Interviewer: The target is an RCK N-terminal domain-containing protein from Paenibacillus.

Its sequence is: MNKERIAVVGSSEACINFIRQLLYRKLPFTVLTNNKQEAKRLHAIGASSIIQIQTGAAKIAIPEFAVQDVYIFESSLALSCRYLQICRQWTSGNIYIITHKWNPRAIYKGLGADHVIYTQAEEVGFLLADREPGE

The starting binder is: SNSEFIEIVRELRSELFGGSISSPQEIQIILRIIRVLIILARHGNPKARSKLEKIQAELEEAERNPEPDAEAVISILRPLMEVLQ

Co-folded model of the target and the binder:
Amino acid sequence: MNKERIAVVGSSEACINFIRQLLYRKLPFTVLTNNKQEAKRLHAIGASSIIQIQTGAAKIAIPEFAVQDVYIFESSLALSCRYLQICRQWTSGNIYIITHKWNPRAIYKGLGADHVIYTQAEEVGFLLADREPGE
Amino acid sequence: SNSEFIEIVRELRSELFGGSISSPQEIQIILRIIRVLIILARHGNPKARSKLEKIQAELEEAERNPEPDAEAVISILRPLMEVLQ
């Protein structure tokens, strides 16, 4: 089980639309969440691979698959940074933070994000513009 | 700018008082956020360098605690806010 997967964090409208783009393009991905209610909503929209992360735990298990790029749809500053910290240890790939707030950009970059994308848009297909559909 | 740093400090306080951040690991990430903030504030406020270095020393002591609590964070944010204002 060494196939690379995109990791996605979030449950916002933008995040759900991003997941729908991944499903449409048949790109392998896993969604990370820290609560069961969020996991149920994500499963209902078609995300079949969901990992519940105990963001408060001292040790977080390394996934059995290789993590490629990571897309974190910002929720709160501290929680989004916790996911960034966790995912940074999992991958040398690009970590994207998608935010609607301008003032935390330097914080995310300082903590190891490769890209901080500021957008108010709910349609985020542009995040995948450099990828081929499917494989 | 200091206004952006002030808004970040306010957000961190709100997350702590709101109770959504309570575990030592989550509090430790807040301390890391504050470290980055202090570095940025030192570049933007050269006249406050000595005060910011003192706050950074207090932060480093708090980071050595494996189980920090919200009071450790608040004791750092208070003087940081005073410098930024």

Designer: All structures and binding effects here are computed rather than measured, so they may be mistaken.

Interviewer: The first swap is L40H, in the binder's second helix, where Leu40 rests against the target's Ala106. What happens?

Designer: It is computed to be about neutral, so the starting design remains the current lead. Histidine keeps the Ala106 contact, and the binder's Leu12 picks up the target's Leu77. Position 40 seems to tolerate a more polar side chain.

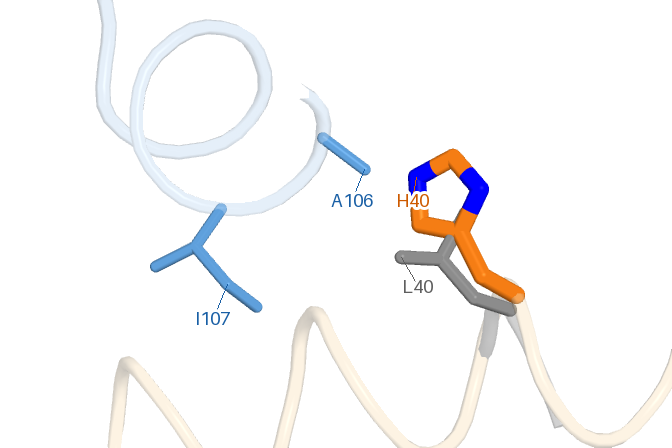
L40H beside the target's Ala106 and Ile107, with the old side chain in gray, the new one in orange and target residues in blue. Here and below, any dashes link polar atoms that lie close in one sampled model; only those that persist from model to model count as bonds in the text.

Interviewer: What about L37I, on the same helix? Leu37 only grazes the target's Ile107.

Designer: That is computed to be unfavorable. Isoleucine does settle against Ile107, but the binder's Gln25 loses the target's Ala57, and its Leu40 loses Ala106. Branching close to the backbone may shift how the helix sits.

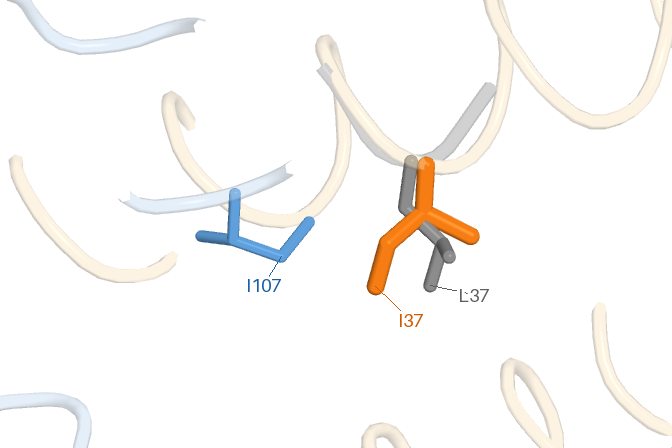
L37I with the target's Ile107.

Interviewer: Now R32N, I33V and L37M together, all in helix two. Arg32 touches the target's Leu111, Ile33 lies against Leu77, Cys81 and Ile107, and Leu37 just brushes Ile107.

Designer: The combination is computed to be strongly unfavorable. Met37 meets Ile107, but Asn32 has no lasting contact and Val33 no longer reaches Leu77. Some contacts form elsewhere, while hydrogen bonds to the target's Leu77 backbone and Thr55 disappear. Shorter side chains may cover this hydrophobic patch poorly, though no single swap can be blamed.

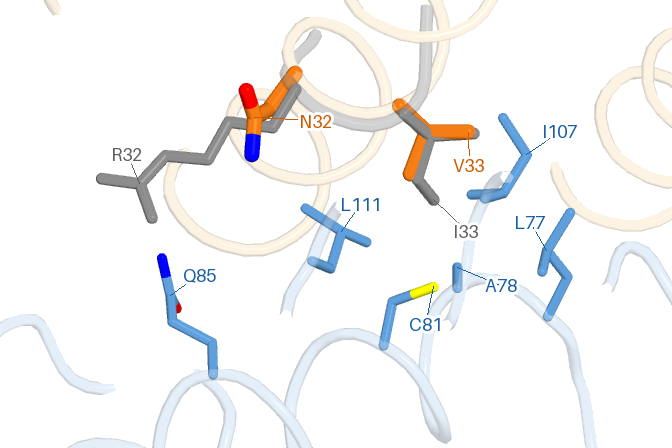
I33V and R32N with target residues including Leu77, Cys81, Ile107 and Leu111.

Interviewer: In the binder's first helix, Glu15 hydrogen-bonds to the target's Ser76 and the backbone of Leu77 and Ala78, and also leans on Ala78. How does E15Q fare?

Designer: It comes out unfavorable in the computation. Glutamine retains only the bond to the Ala78 backbone. A carboxylate has two oxygens to accept hydrogen bonds from backbone NH groups at the start of a helix, and the neutral amide probably caps that spot less well.

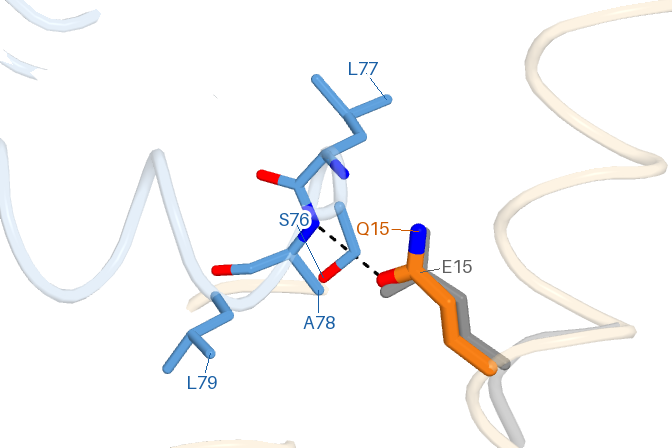
E15Q with the target's Ser76, Leu77, Ala78 and Leu79.

Interviewer: And I30K? Ile30, in helix two, sits against the target's Ala78.

Designer: Lysine there is computed to be unfavorable. It still touches Ala78, but the binder's Glu15 and Ile21 stop packing against that residue, and its Glu26 loses a hydrogen bond to the target's Thr55. A charge probably unsettles the snug packing around Ala78.

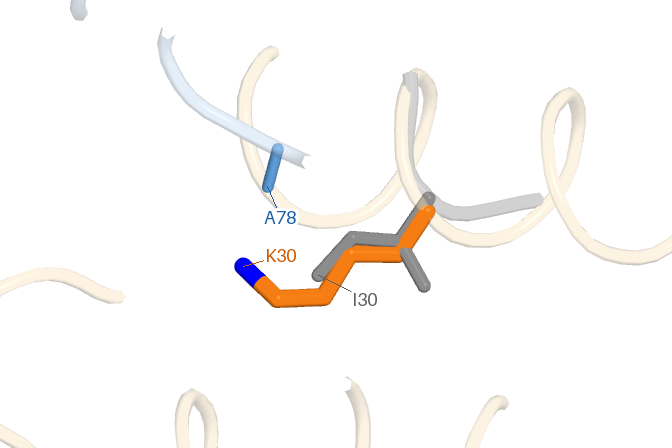
I30K with the target's Ala78.

Interviewer: Back in helix one, Ile8 contacts the target's Asn103. What does I8F do?

Designer: The computed effect is strongly unfavorable, and the binder has no reliable placement on the target. The aromatic ring may be too bulky beside this target loop, but there are no dependable contacts to confirm that.

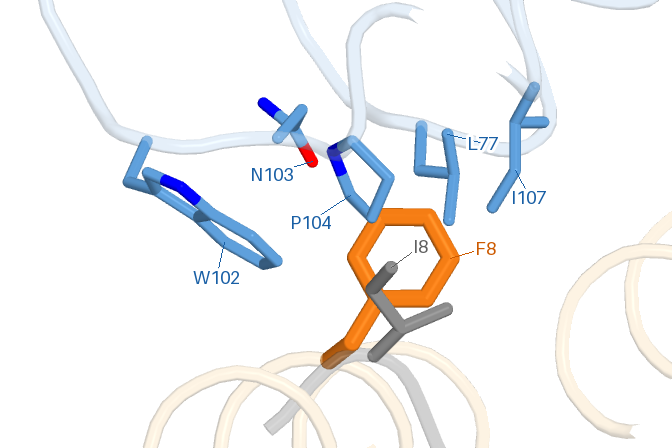
I8F with target residues including Trp102, Asn103 and Pro104.

Interviewer: Next is E26R, a charge reversal in helix two. Glu26 hydrogen-bonds to the target's Thr55 and lies against Thr55 and Gly56.

Designer: This swap is computed to be favorable, and the variant becomes the current lead. Arg26 itself holds no steady contact. The binder's Ile8 gains the target's Ile107, and its Leu12 and Glu15 pack against Leu77, while contacts with the target's Ser76, Ala78 and Gly56 are lost. Helix one may seat more closely, though this mixed exchange doesn't clearly explain the gain.

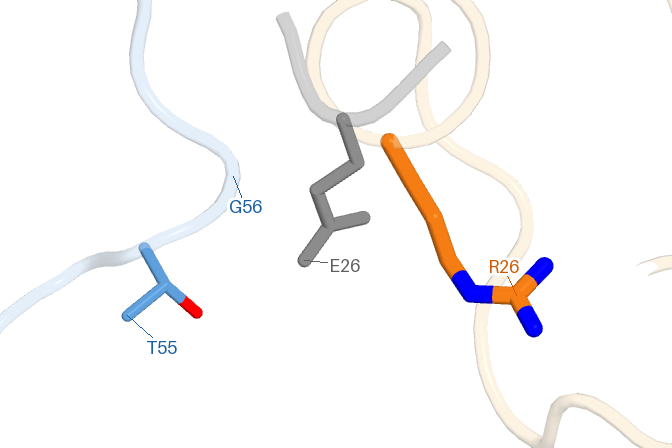
E26R with the target's Thr55 and Gly56.

Interviewer: With Arg26 in place, what about L40H again? Leu40 still touches the target's Ala106.

Designer: This time it is computed to be favorable, so His40 joins the current lead. It touches Ala106 just as leucine does, leaving the gain unexplained by contacts. The same swap is neutral in the starting design, so its value seems to depend on the rest of the binder.

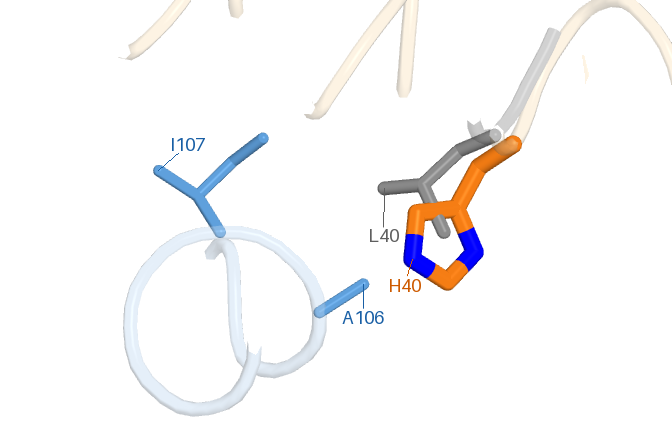
L40H with the target's Ala106 and Ile107.

Interviewer: Take E11D in helix one with Q25M and I33T in helix two. Glu11 touches the target's Leu77 and forms a salt bridge with Lys101. Gln25 contacts Gly56 and Ala58, and Ile33 covers Leu77, Cys81 and Ile107.

Designer: Together they are computed to be strongly unfavorable, leaving no trustworthy binding position. A smaller, polar threonine could be a poor match for that hydrophobic patch, and aspartate has less reach than glutamate, but the three effects can't be separated.

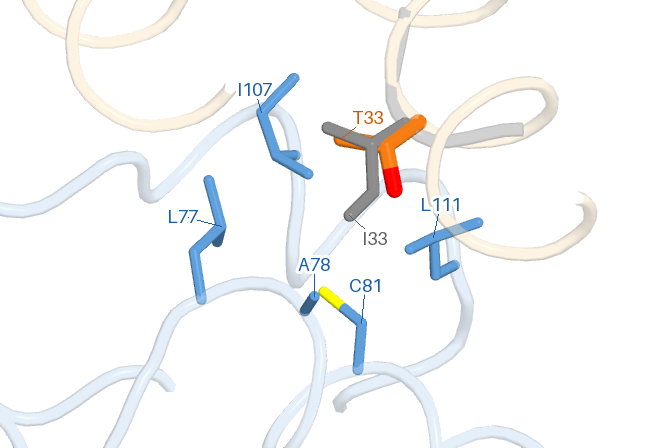
I33T, with the variant laid onto the earlier design's pose, near target residues including Leu77, Cys81 and Ile107.

Interviewer: Ser20, in the loop between the binder's first two helices, has no regular contact with the target. What about S20I?

Designer: The swap is computed to be unfavorable. Isoleucine finds no target contact either, so the interface offers no explanation. Perhaps the loop holds its shape better with a small, polar residue.

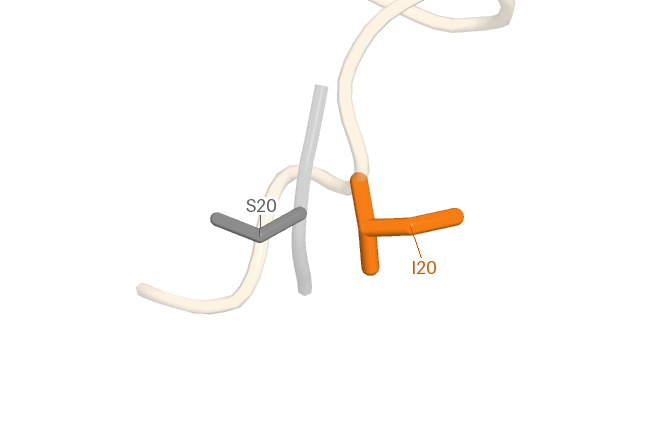
S20I, with no target residue close enough to be drawn.

Interviewer: And L59V? Leu59 is in the binder's third helix, also without a steady target contact.

Designer: That too is computed to be unfavorable, with valine likewise off the interface. It is smaller and less suited to helices than leucine, so the cost may lie in the binder's own fold.

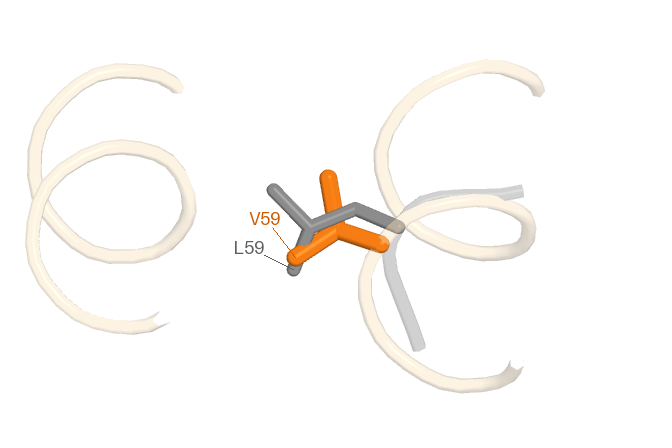
L59V, with no target residue near enough to appear.

Interviewer: Ile29, in helix two, rests on the target's Cys81 and Gln85. How does I29R turn out?

Designer: Arginine is computed to be strongly unfavorable, and the complex has no dependable arrangement. A long, positive side chain probably fits badly against this target helix, especially with the target's Arg82 nearby.

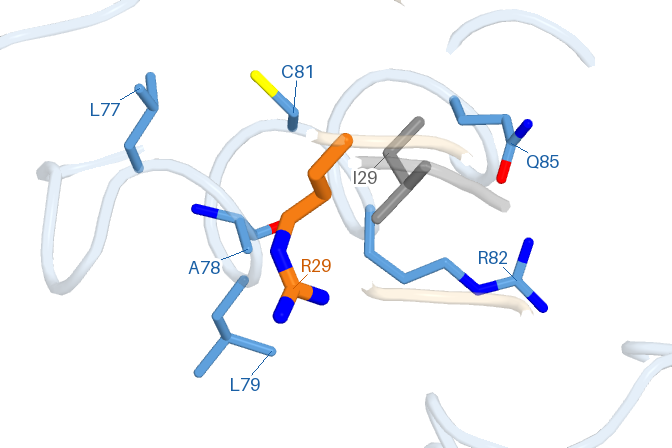
I29R, with the variant laid onto the earlier design's pose, near target residues including Cys81, Arg82 and Gln85.

Interviewer: Suppose E15Q is paired with I33E. Glu15 now lies against the target's Ser76 and Leu77 and bonds to the backbone of Leu77 and Ala78. Ile33 still covers Leu77, Cys81 and Ile107.

Designer: The pair is computed to be strongly unfavorable, with no credible docking. E15Q already carries a predicted cost alone, and burying a charge at position 33 plausibly adds to it, though I33E is never tested separately.

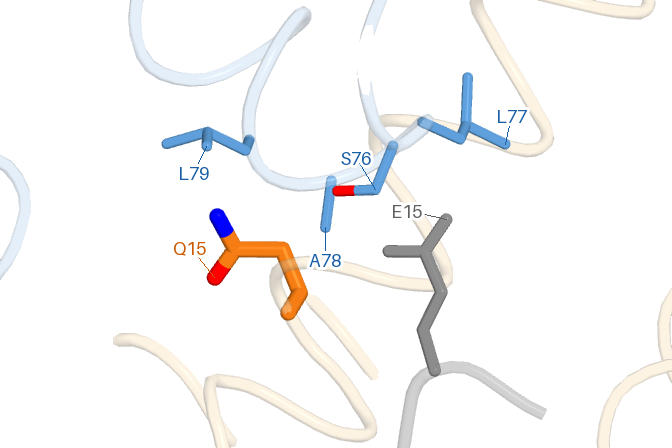
E15Q, with the variant laid onto the earlier design's pose, near the target's Ser76, Leu77, Ala78 and Leu79.

Interviewer: What about R26E and I29T in helix two, plus L52F in helix three? Arg26 and Leu52 have no steady target contacts, and Ile29 touches the target's Cys81 and Gln85.

Designer: The set is computed to be favorable, and all three enter the current lead. Glu26 recovers its hydrogen bond to the target's Thr55 and its packing on Thr55 and Gly56. Thr29 touches the target's Cys81, Arg82 and Gln85, and hydrogen-bonds to Gln85. Phe52 stays off the interface. The binder's Ser23 regains the target's Gly56, while its Glu11 loses the Lys101 salt bridge.

Threonine keeps isoleucine's compact branching and adds a hydroxyl, which may suit this partly polar surface. Still, the credit belongs to the group, particularly as removing Glu26 is favorable in the starting design.

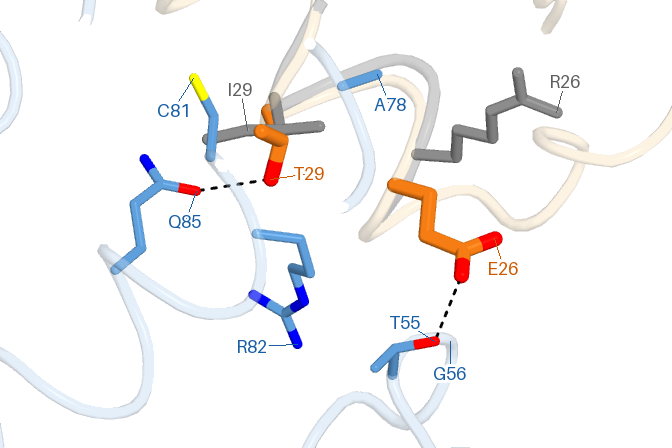
I29T and R26E with target residues including Thr55, Gly56, Cys81, Arg82 and Gln85.

Interviewer: Then E26D with L37E, both in helix two. Glu26 has those contacts with the target's Thr55 and Gly56, and Leu37 skims Ile107.

Designer: This variant is computed to be strongly unfavorable, and its placement is uncertain. Aspartate may fall short of Thr55, but the design copes without that bond when it carries Arg26. That makes a charge beside the hydrophobic Ile107 a plausible suspect, though neither swap is isolated.

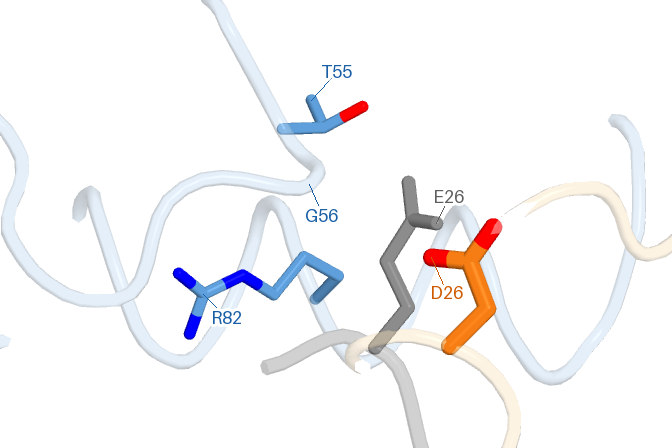
E26D with the target's Thr55, Gly56 and Arg82.

Interviewer: And E11R with S23A? Glu11, in helix one, now touches only the target's Leu77, and Ser23, in the loop, touches Gly56.

Designer: These are computed to be favorable, making this variant the current lead. Arg11 keeps Leu77 and adds the target's Trp102, while Ala23 keeps Gly56. The binder's Glu15 loses its Ser76 hydrogen bond and Ala78 packing. Arginine's long side chain can lie against an aromatic ring, which may help, but the alanine could contribute too.

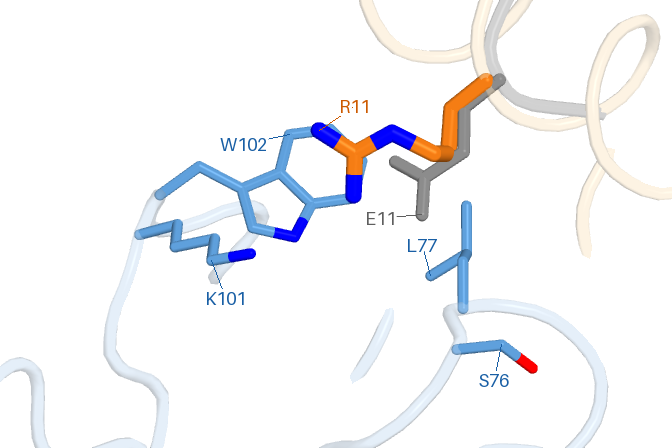
E11R with the target's Ser76, Leu77, Lys101 and Trp102.

Interviewer: Which design is best overall?

Designer: That last variant, which is computed to be far more favorable than the start and has a confidently predicted interface. It carries E11R, S23A, I29T, L40H and L52F, with position 26 back at glutamate.

Its sequence is: SNSEFIEIVRRLRSELFGGSISAPQEIQTILRIIRVLIIHARHGNPKARSKFEKIQAELEEAERNPEPDAEAVISILRPLMEVLQ

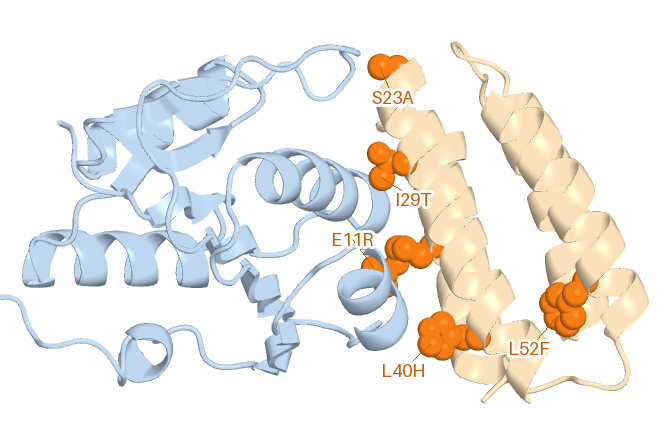
The whole final complex, with the target in pale blue, the binder in pale orange and side chains that differ from the start as orange spheres.

Interviewer: So what does this target want from a binder?

Designer: The predictions favor a hydrophobic center, with the binder's Ile33 over the target's Leu77, Cys81 and Ile107, flanked by the binder's Ile8, Leu12, Ile30 and Val36. They also favor glutamate at binder position 15, accepting hydrogen bonds from the target's Leu77 and Ala78 backbone.

Around that center, they favor a compact residue at binder position 29 facing the target's Gln85 and, in the later design, histidine at 40 beside Ala106. Thr29, Glu26 by the target's Thr55, and Arg11 by its Trp102 all appear in the best design, though each improves the prediction only as part of a group.

They disfavor a bulky ring at binder position 8, positive charge at 29 or 30, and glutamine at 15. Every variant that replaces the binder's Ile33 or Leu37 fares worse, mostly alongside other swaps. Even away from the interface, they favor keeping the binder's Ser20 and Leu59.